# Mutating a nanobody against a DUF5753 domain-containing protein

The target is a DUF5753 domain-containing protein from Actinomycetes, possibly a single domain of it: MQTGTDVPPQREIIGCTDALGRRRAFEVYLNEKGRVCFRTPPGESAQLDTFQLDELISHLTELRRYMQ

The starting nanobody, numbered sequentially like the target, is: EVQLLESGGGLVQPGGSLRLSCAASGRSLRDIFIAWFRQAPGKERELVSEIYKLGNTNYADSVKGRFTISRDNSKNTLYLQMNSLKPEDTAVYYCNAVTVEGGRNADYWGQGTLVTVSS

Predicted structure:
Amino acid sequence: MQTGTDVPPQREIIGCTDALGRRRAFEVYLNEKGRVCFRTPPGESAQLDTFQLDELISHLTELRRYMQ
Amino acid sequence: EVQLLESGGGLVQPGGSLRLSCAASGRSLRDIFIAWFRQAPGKERELVSEIYKLGNTNYADSVKGRFTISRDNSKNTLYLQMNSLKPEDTAVYYCNAVTVEGGRNADYWGQGTLVTVSS
Repeated sequence: MQTGTDVPPQREIIGCTDALGRRRAFEVYLNEKGRVCFRTPPGESAQLDTFQLDELISHLTELRRYMQ
Repeated sequence: EVQLLESGGGLVQPGGSLRLSCAASGRSLRDIFIAWFRQAPGKERELVSEIYKLGNTNYADSVKGRFTISRDNSKNTLYLQMNSLKPEDTAVYYCNAVTVEGGRNADYWGQGTLVTVSS
């Protein structure tokens, strides 16, 4: 049941580490065509621990409510 | 762009306490991944503690049970409560933020605040 705001969530960043072990982040958002987009630096992996994974899941769940 | 300003460092005797603050500006704490690091003389900078967006926390083994990280999103400020301080906690303490700006990763550091634990 959808309550509260009817405005789609703003662009969120999700914490991760890259393949070199550096603390990084990537963006997750809906574009104007209603597609979920992940924007990471080119050619890099985004590795998530369990807390970071939980944060991604939470945001994806929110975004799913606004997809058609 | 993010600006970070640490405060609350000082000289304290072993067993004492200090509370560090890191005032962030430019971005909300909800939009950055913020943490405390420290660097003792002659040593590499090390992660002390971090707090995740949903409130989970991590601590270096050397500070577990003595240090507590917290934040106040309304003041855009990160805190580190340091209890039962030991001489080995002597270091410059830094606030660090990781975020994305213009599709690129950005990494910000404060200037640090010195903590000296000495009898």

Every structure and binding effect described here is computed, not measured.

## Y to I at position 52, N to D at position 58

With Y to I at position 52 and N to D at position 58, the binder is predicted to hold the target less firmly than the starting design, which remains the baseline. In CDR2, the binder's Y52 hydrogen-bonds to target D49 and lies against D49, F51 and Q52, while its N58 makes no lasting contact. The mutant has no reliable pose. Losing the ring and hydroxyl is a plausible cause, though the added negative charge may contribute.

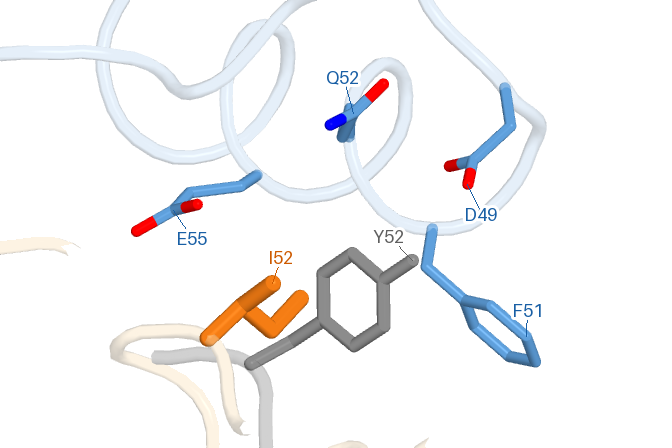
Y to I at position 52 beside target D49, F51, Q52 and E55, with the old side chain gray, the new one orange and target residues blue. Each close-up shows one of several predicted models, with close polar atoms joined by dashes; only those that persist from model to model count as bonds in the text.

## T to P at position 99

T to P at position 99 is likely a setback for predicted binding. The binder's T99, in CDR3, only grazes target I13, yet the mutant cannot be placed with confidence. Proline restricts the backbone and removes an amide hydrogen, so it may distort the loop.

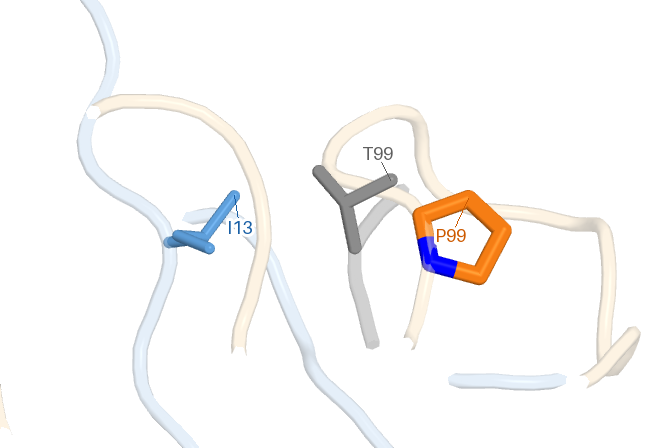
T to P at position 99, near target I13.

## R to H at position 30

For R to H at position 30, the prediction is essentially unchanged binding, and the baseline stays. Either CDR1 side chain merely brushes target E12, which suggests that the arginine's charge contributes little.

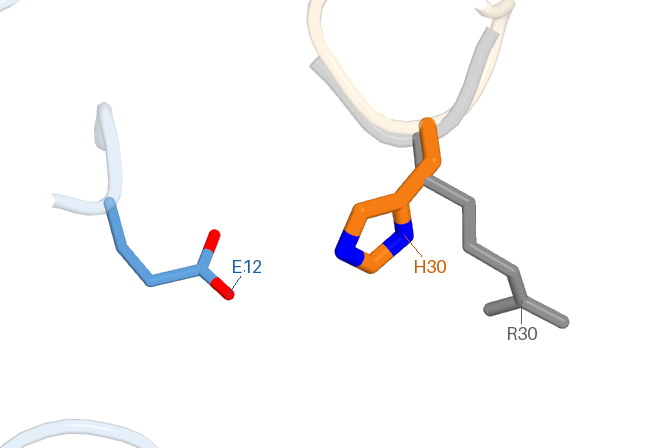
R to H at position 30, near target E12.

## F to T at position 33, I to D at position 34, V to W at position 98

With F to T at position 33, I to D at position 34 and V to W at position 98, the modelled hold on the target weakens. In the baseline, binder F33 covers target I13, I14, G15 and A25, binder I34 skims target R23, and binder V98 rests on target R23 and R24. No dependable pose emerges. The lost ring, the new charge or crowding by tryptophan could each be responsible.

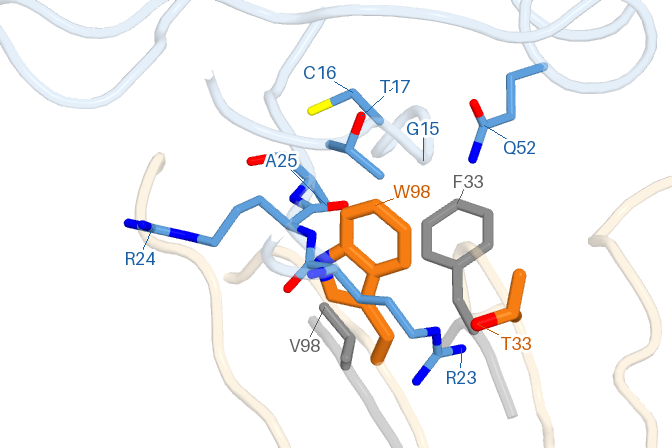
V to W at position 98 and F to T at position 33, laid onto the baseline pose near target G15, R23, R24 and A25.

## I to M at position 32, Y to N at position 52, L to Y at position 54

Combining I to M at position 32, Y to N at position 52 and L to Y at position 54 probably sets binding back, according to the prediction. The binder's I32 hardly reaches target I13, whereas its L54 lies against target E55 and hydrogen-bonds to it through the backbone. The mutant's placement is uncertain. It again lacks the tyrosine that meets target D49 and F51, but the three effects cannot be separated.

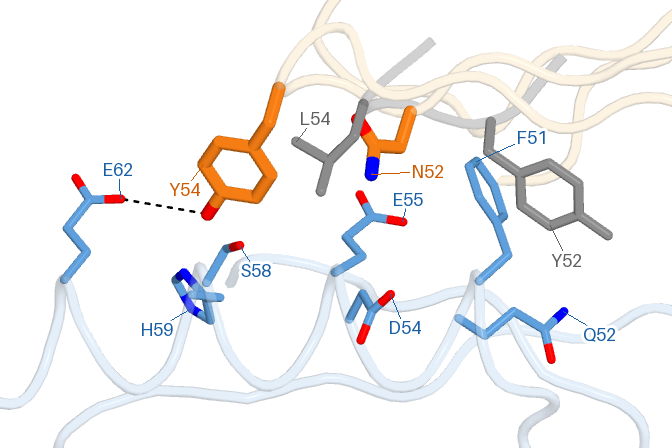
L to Y at position 54 and Y to N at position 52, near target F51, Q52, E55 and S58.

## V to I at position 98

V to I at position 98 is predicted to do little to binding and is not kept. Binder I98 retains the valine's contact with target R23 but loses R24, while binder N58 gains contact with target F51. These shifts may offset each other.

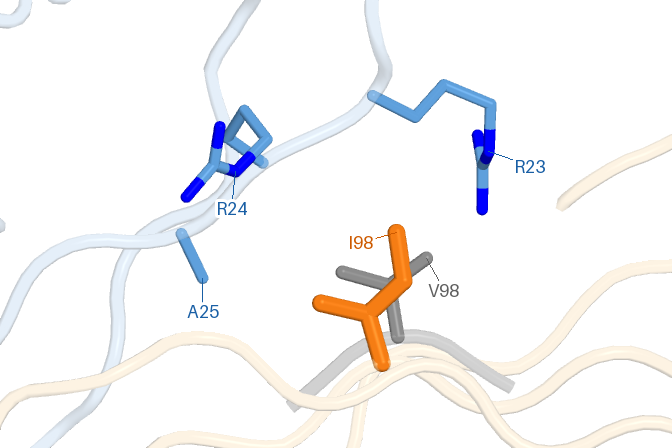
V to I at position 98, beside target R23, R24 and A25.

## Y to R at position 52, N to H at position 96

With Y to R at position 52 and N to H at position 96, the binder is expected to grip less firmly. No trustworthy pose remains. Arginine could in principle pair with target D49, but may pack less well than tyrosine against target F51. Histidine may also disrupt the hydrogen bond from binder N96 to target R23.

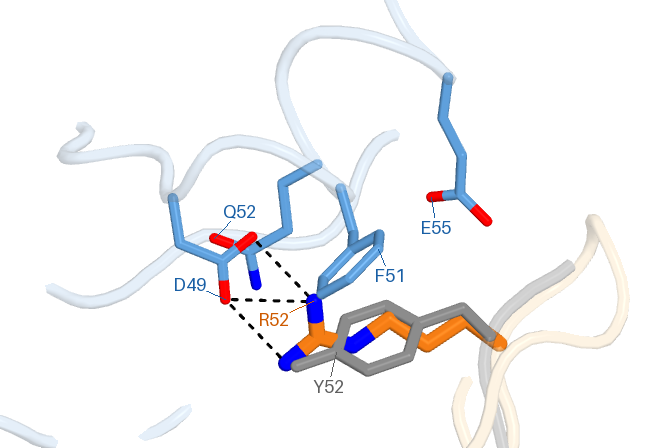
Y to R at position 52, beside target D49, F51, Q52 and E55.

## L to K at position 54, N to Y at position 56, V to N at position 100

Together, L to K at position 54, N to Y at position 56 and V to N at position 100 are a likely step backward in predicted binding. In the baseline, binder L54 meets target E55, binder N56 touches target F51, and binder V100 contacts target I13, A25 and E27. The mutant finds no convincing pose. Polar asparagine may suit the partly nonpolar patch poorly, although no mutation is isolated here.

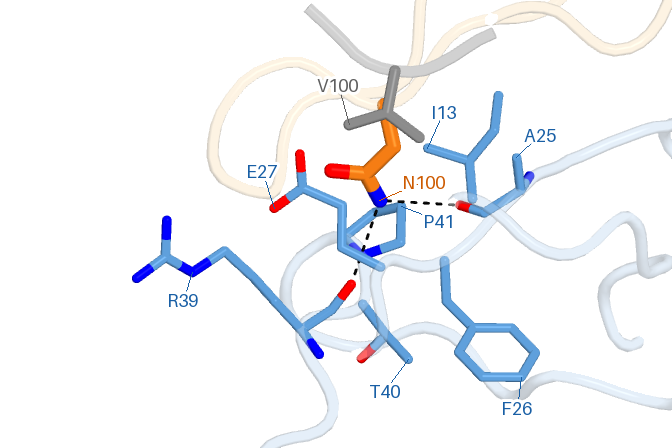
V to N at position 100, near target I13, A25, F26 and E27.

## F to H at position 33, K to I at position 53

The prediction for F to H at position 33 with K to I at position 53 is reduced binding. The binder's K53 forms a salt bridge with target E12 and a hydrogen bond to the backbone of target I13, which isoleucine's side chain cannot reproduce. Histidine also makes the ring facing target G15 smaller and more polar. Either change could explain why the pose becomes unreliable.

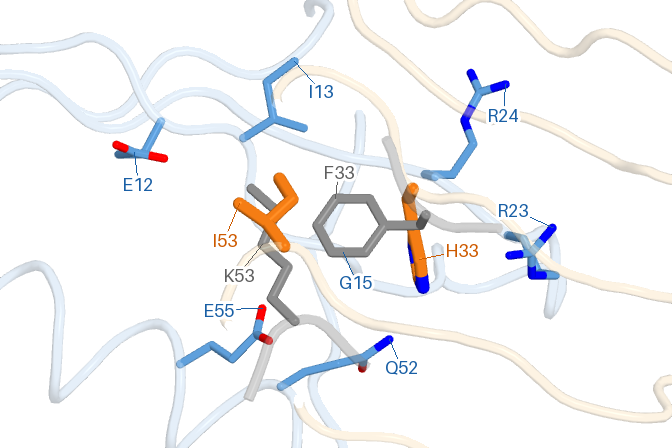
F to H at position 33 and K to I at position 53, near target E12, I13, G15 and E55.

## F to W at position 33, I to P at position 34, N to P at position 105

With F to W at position 33, I to P at position 34 and N to P at position 105, the binder is predicted to hold the target more firmly. This mutant becomes the baseline. Binder W33 keeps target G15, trades I13, I14 and A25 for C16 and R23, and adds a backbone hydrogen bond to R23. Binder P34, like the isoleucine, only skims that arginine.

In CDR3, P105 gives up the asparagine's hydrogen bond to the backbone of target A25, keeps R24 and reaches P41. Binder V100 shifts from target I13 to F26. A broader ring and a stiffer backbone may both help, but the credit belongs to the set.

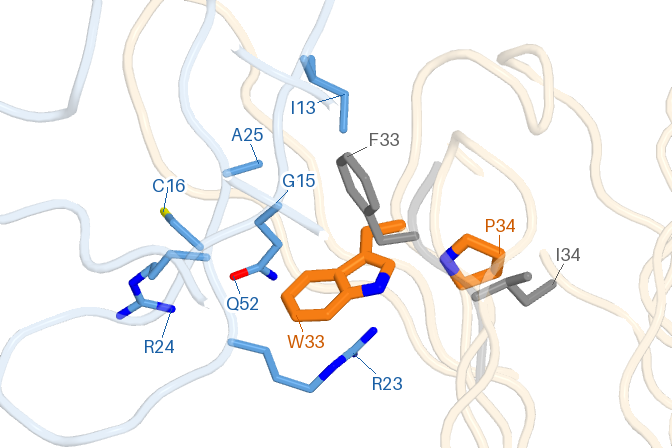
F to W at position 33 and I to P at position 34, beside target G15, C16, R23 and A25.

## V to I at position 100

V to I at position 100 is likely an improvement in computed binding and is carried forward. Binder I100 keeps the valine's contacts with target A25, F26 and E27 and adds T40 and P41. The extra carbon appears to bridge the target's strand and the neighboring loop.

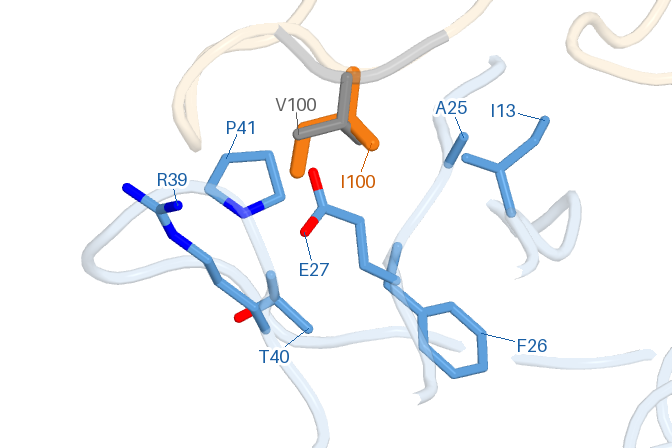
V to I at position 100, beside target A25, F26, E27, T40 and P41.

## P to V at position 34, N to G at position 96, I to V at position 100

For P to V at position 34, N to G at position 96 and I to V at position 100, the prediction is sharply reduced binding, with no credible pose. In the current baseline, both the backbone of binder P34 and binder N96 hydrogen-bond to target R23. Valine at 100 gives back the last gain but was previously compatible with a pose, so disturbance around target R23 probably adds to the loss.

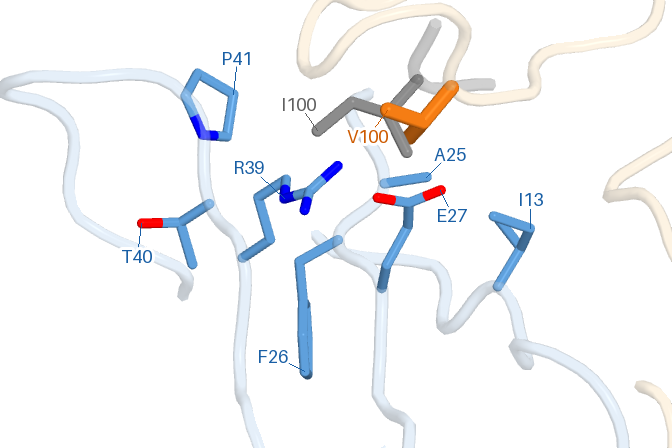
I to V at position 100, near target A25, F26, T40 and P41.

## N to H at position 56, T to S at position 99

With N to H at position 56 and T to S at position 99, the modelled grip tightens, and both mutations enter the baseline. Binder H56 touches target F51 as the asparagine did, and binder S99 grazes target I13 and A25 as the threonine did. The contacts do not explain the gain, though histidine's ring may suit the phenylalanine.

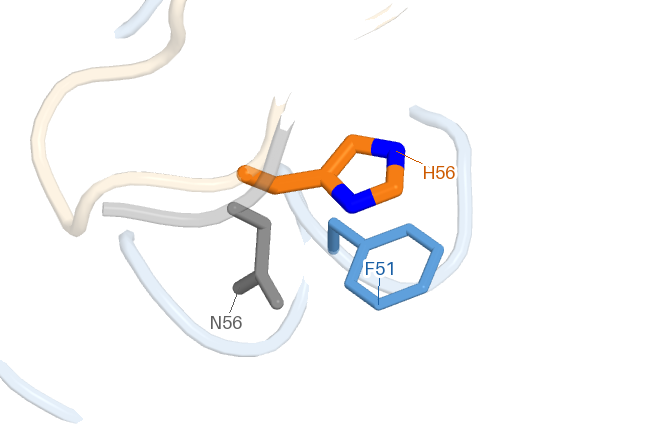
N to H at position 56, beside target F51.

## L to K at position 54

L to K at position 54 is likely a wash for predicted binding, so leucine stays. Binder K54 preserves the packing and backbone hydrogen bond with target E55 and adds a hydrogen bond to target S58. Such a bond may do little more than replace one to water.

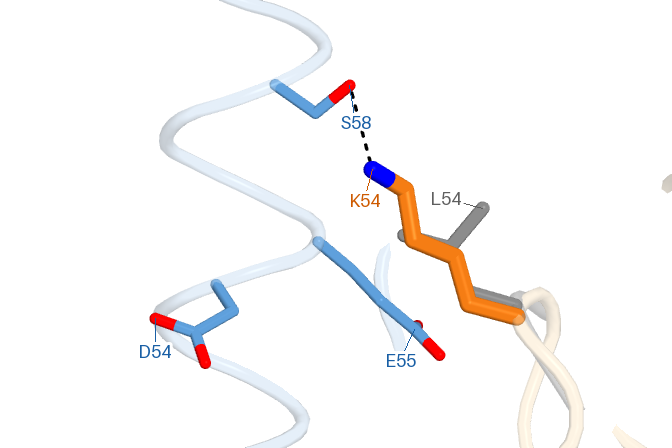
L to K at position 54, beside target D54, E55 and S58.

## S to V at position 99, P to A at position 105

S to V at position 99 with P to A at position 105 is predicted to reduce binding greatly. Binder V99 has no persistent contact, and binder A105 keeps target R24 but loses P41. Elsewhere, the binder's W33 loses target C16, its I100 loses target T40, and its K53 loses the hydrogen bond to target I13. Binder R104 gains target P42, but the scattered losses suggest a poorer overall fit.

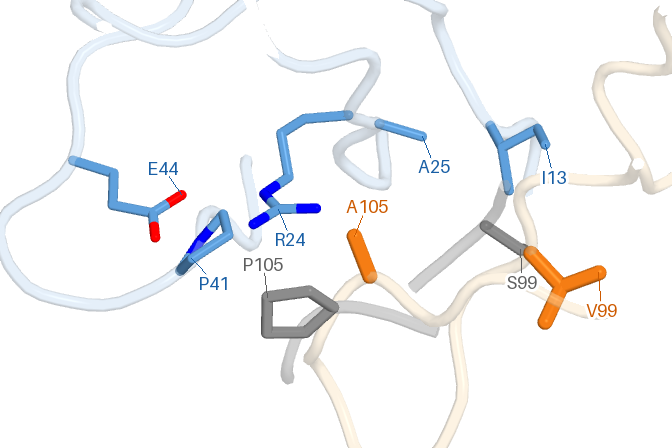
P to A at position 105 and S to V at position 99, near target I13, R24, A25 and P41.

## D to L at position 31

With D to L at position 31, the binder is expected to hold the target far less firmly, and no secure pose is found. The binder's D31 scarcely meets target I13, so direct contacts do not account for this. The aspartate may help shape CDR1.

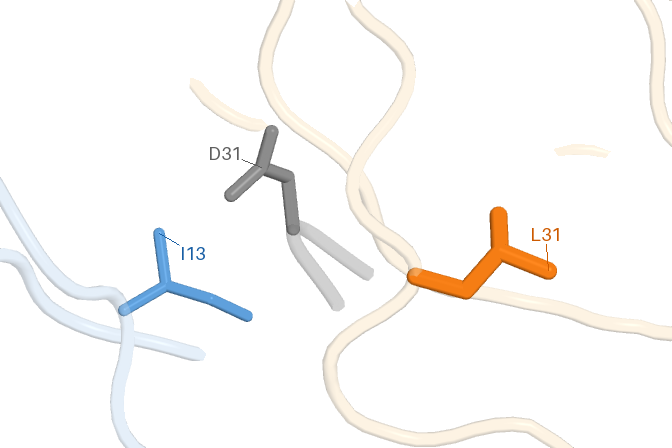
D to L at position 31, laid onto the baseline pose near target I13.

## I to L at position 32, L to K at position 54

Pairing I to L at position 32 with L to K at position 54 probably leaves predicted binding about level, and neither is kept. Binder L32 brushes target I13 as the isoleucine did. Binder K54 again keeps target E55 and hydrogen-bonds to S58, while binder K53 loses its bond to the backbone of target I13.

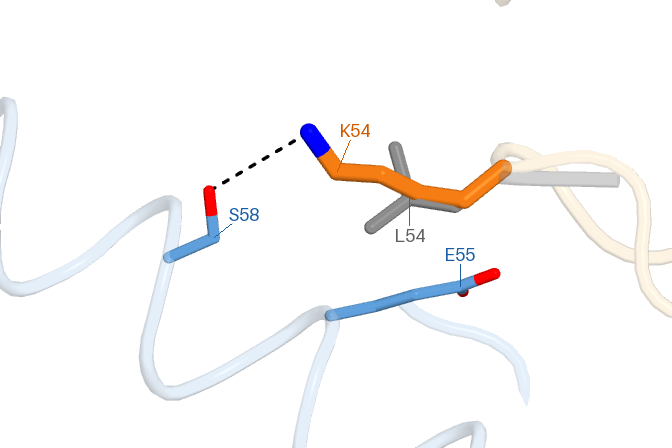
L to K at position 54, beside target E55 and S58.

## What the target asks of a binder

The best design carries W33, P34, H56, S99, I100 and P105. It is predicted to bind far better than the starting nanobody, with moderate confidence in the interface.

Its sequence is: EVQLLESGGGLVQPGGSLRLSCAASGRSLRDIWPAWFRQAPGKERELVSEIYKLGHTNYADSVKGRFTISRDNSKNTLYLQMNSLKPEDTAVYYCNAVSIEGGRPADYWGQGTLVTVSS

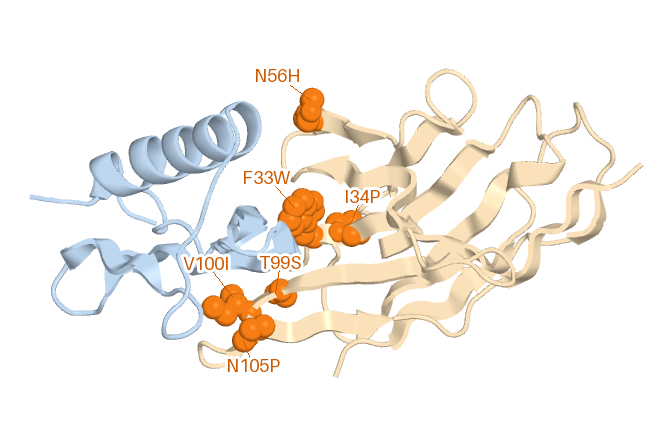
The final complex, with the target pale blue, the binder pale orange and side chains that differ from the start as orange spheres.

The predictions favor a binder that surrounds target R23, with a broad aromatic ring at 33, backbone hydrogen bonds from W33 and P34, a salt bridge from E50, a hydrogen bond from N96 and a modest aliphatic side chain at 98. In CDR3, they favor isoleucine at 100 and proline at 105, both reaching target P41, while the backbone of binder G102 bonds to target R39. Isoleucine at 100 is the one gain traced to a single mutation.

In CDR2, the favored arrangement sets Y52 against target D49 and F51, H56 against target F51, and K53 opposite target E12. Position 54 accepts leucine or lysine, either of which keeps the backbone bond to target E55.

The clearest things to avoid are leucine at 31 and proline at 99, each predicted to weaken binding on its own despite minimal contact at those positions. Replacing Y52, K53, N96 or P105, or shrinking the ring at 33, also looks unfavorable, though that evidence comes only from combined mutations.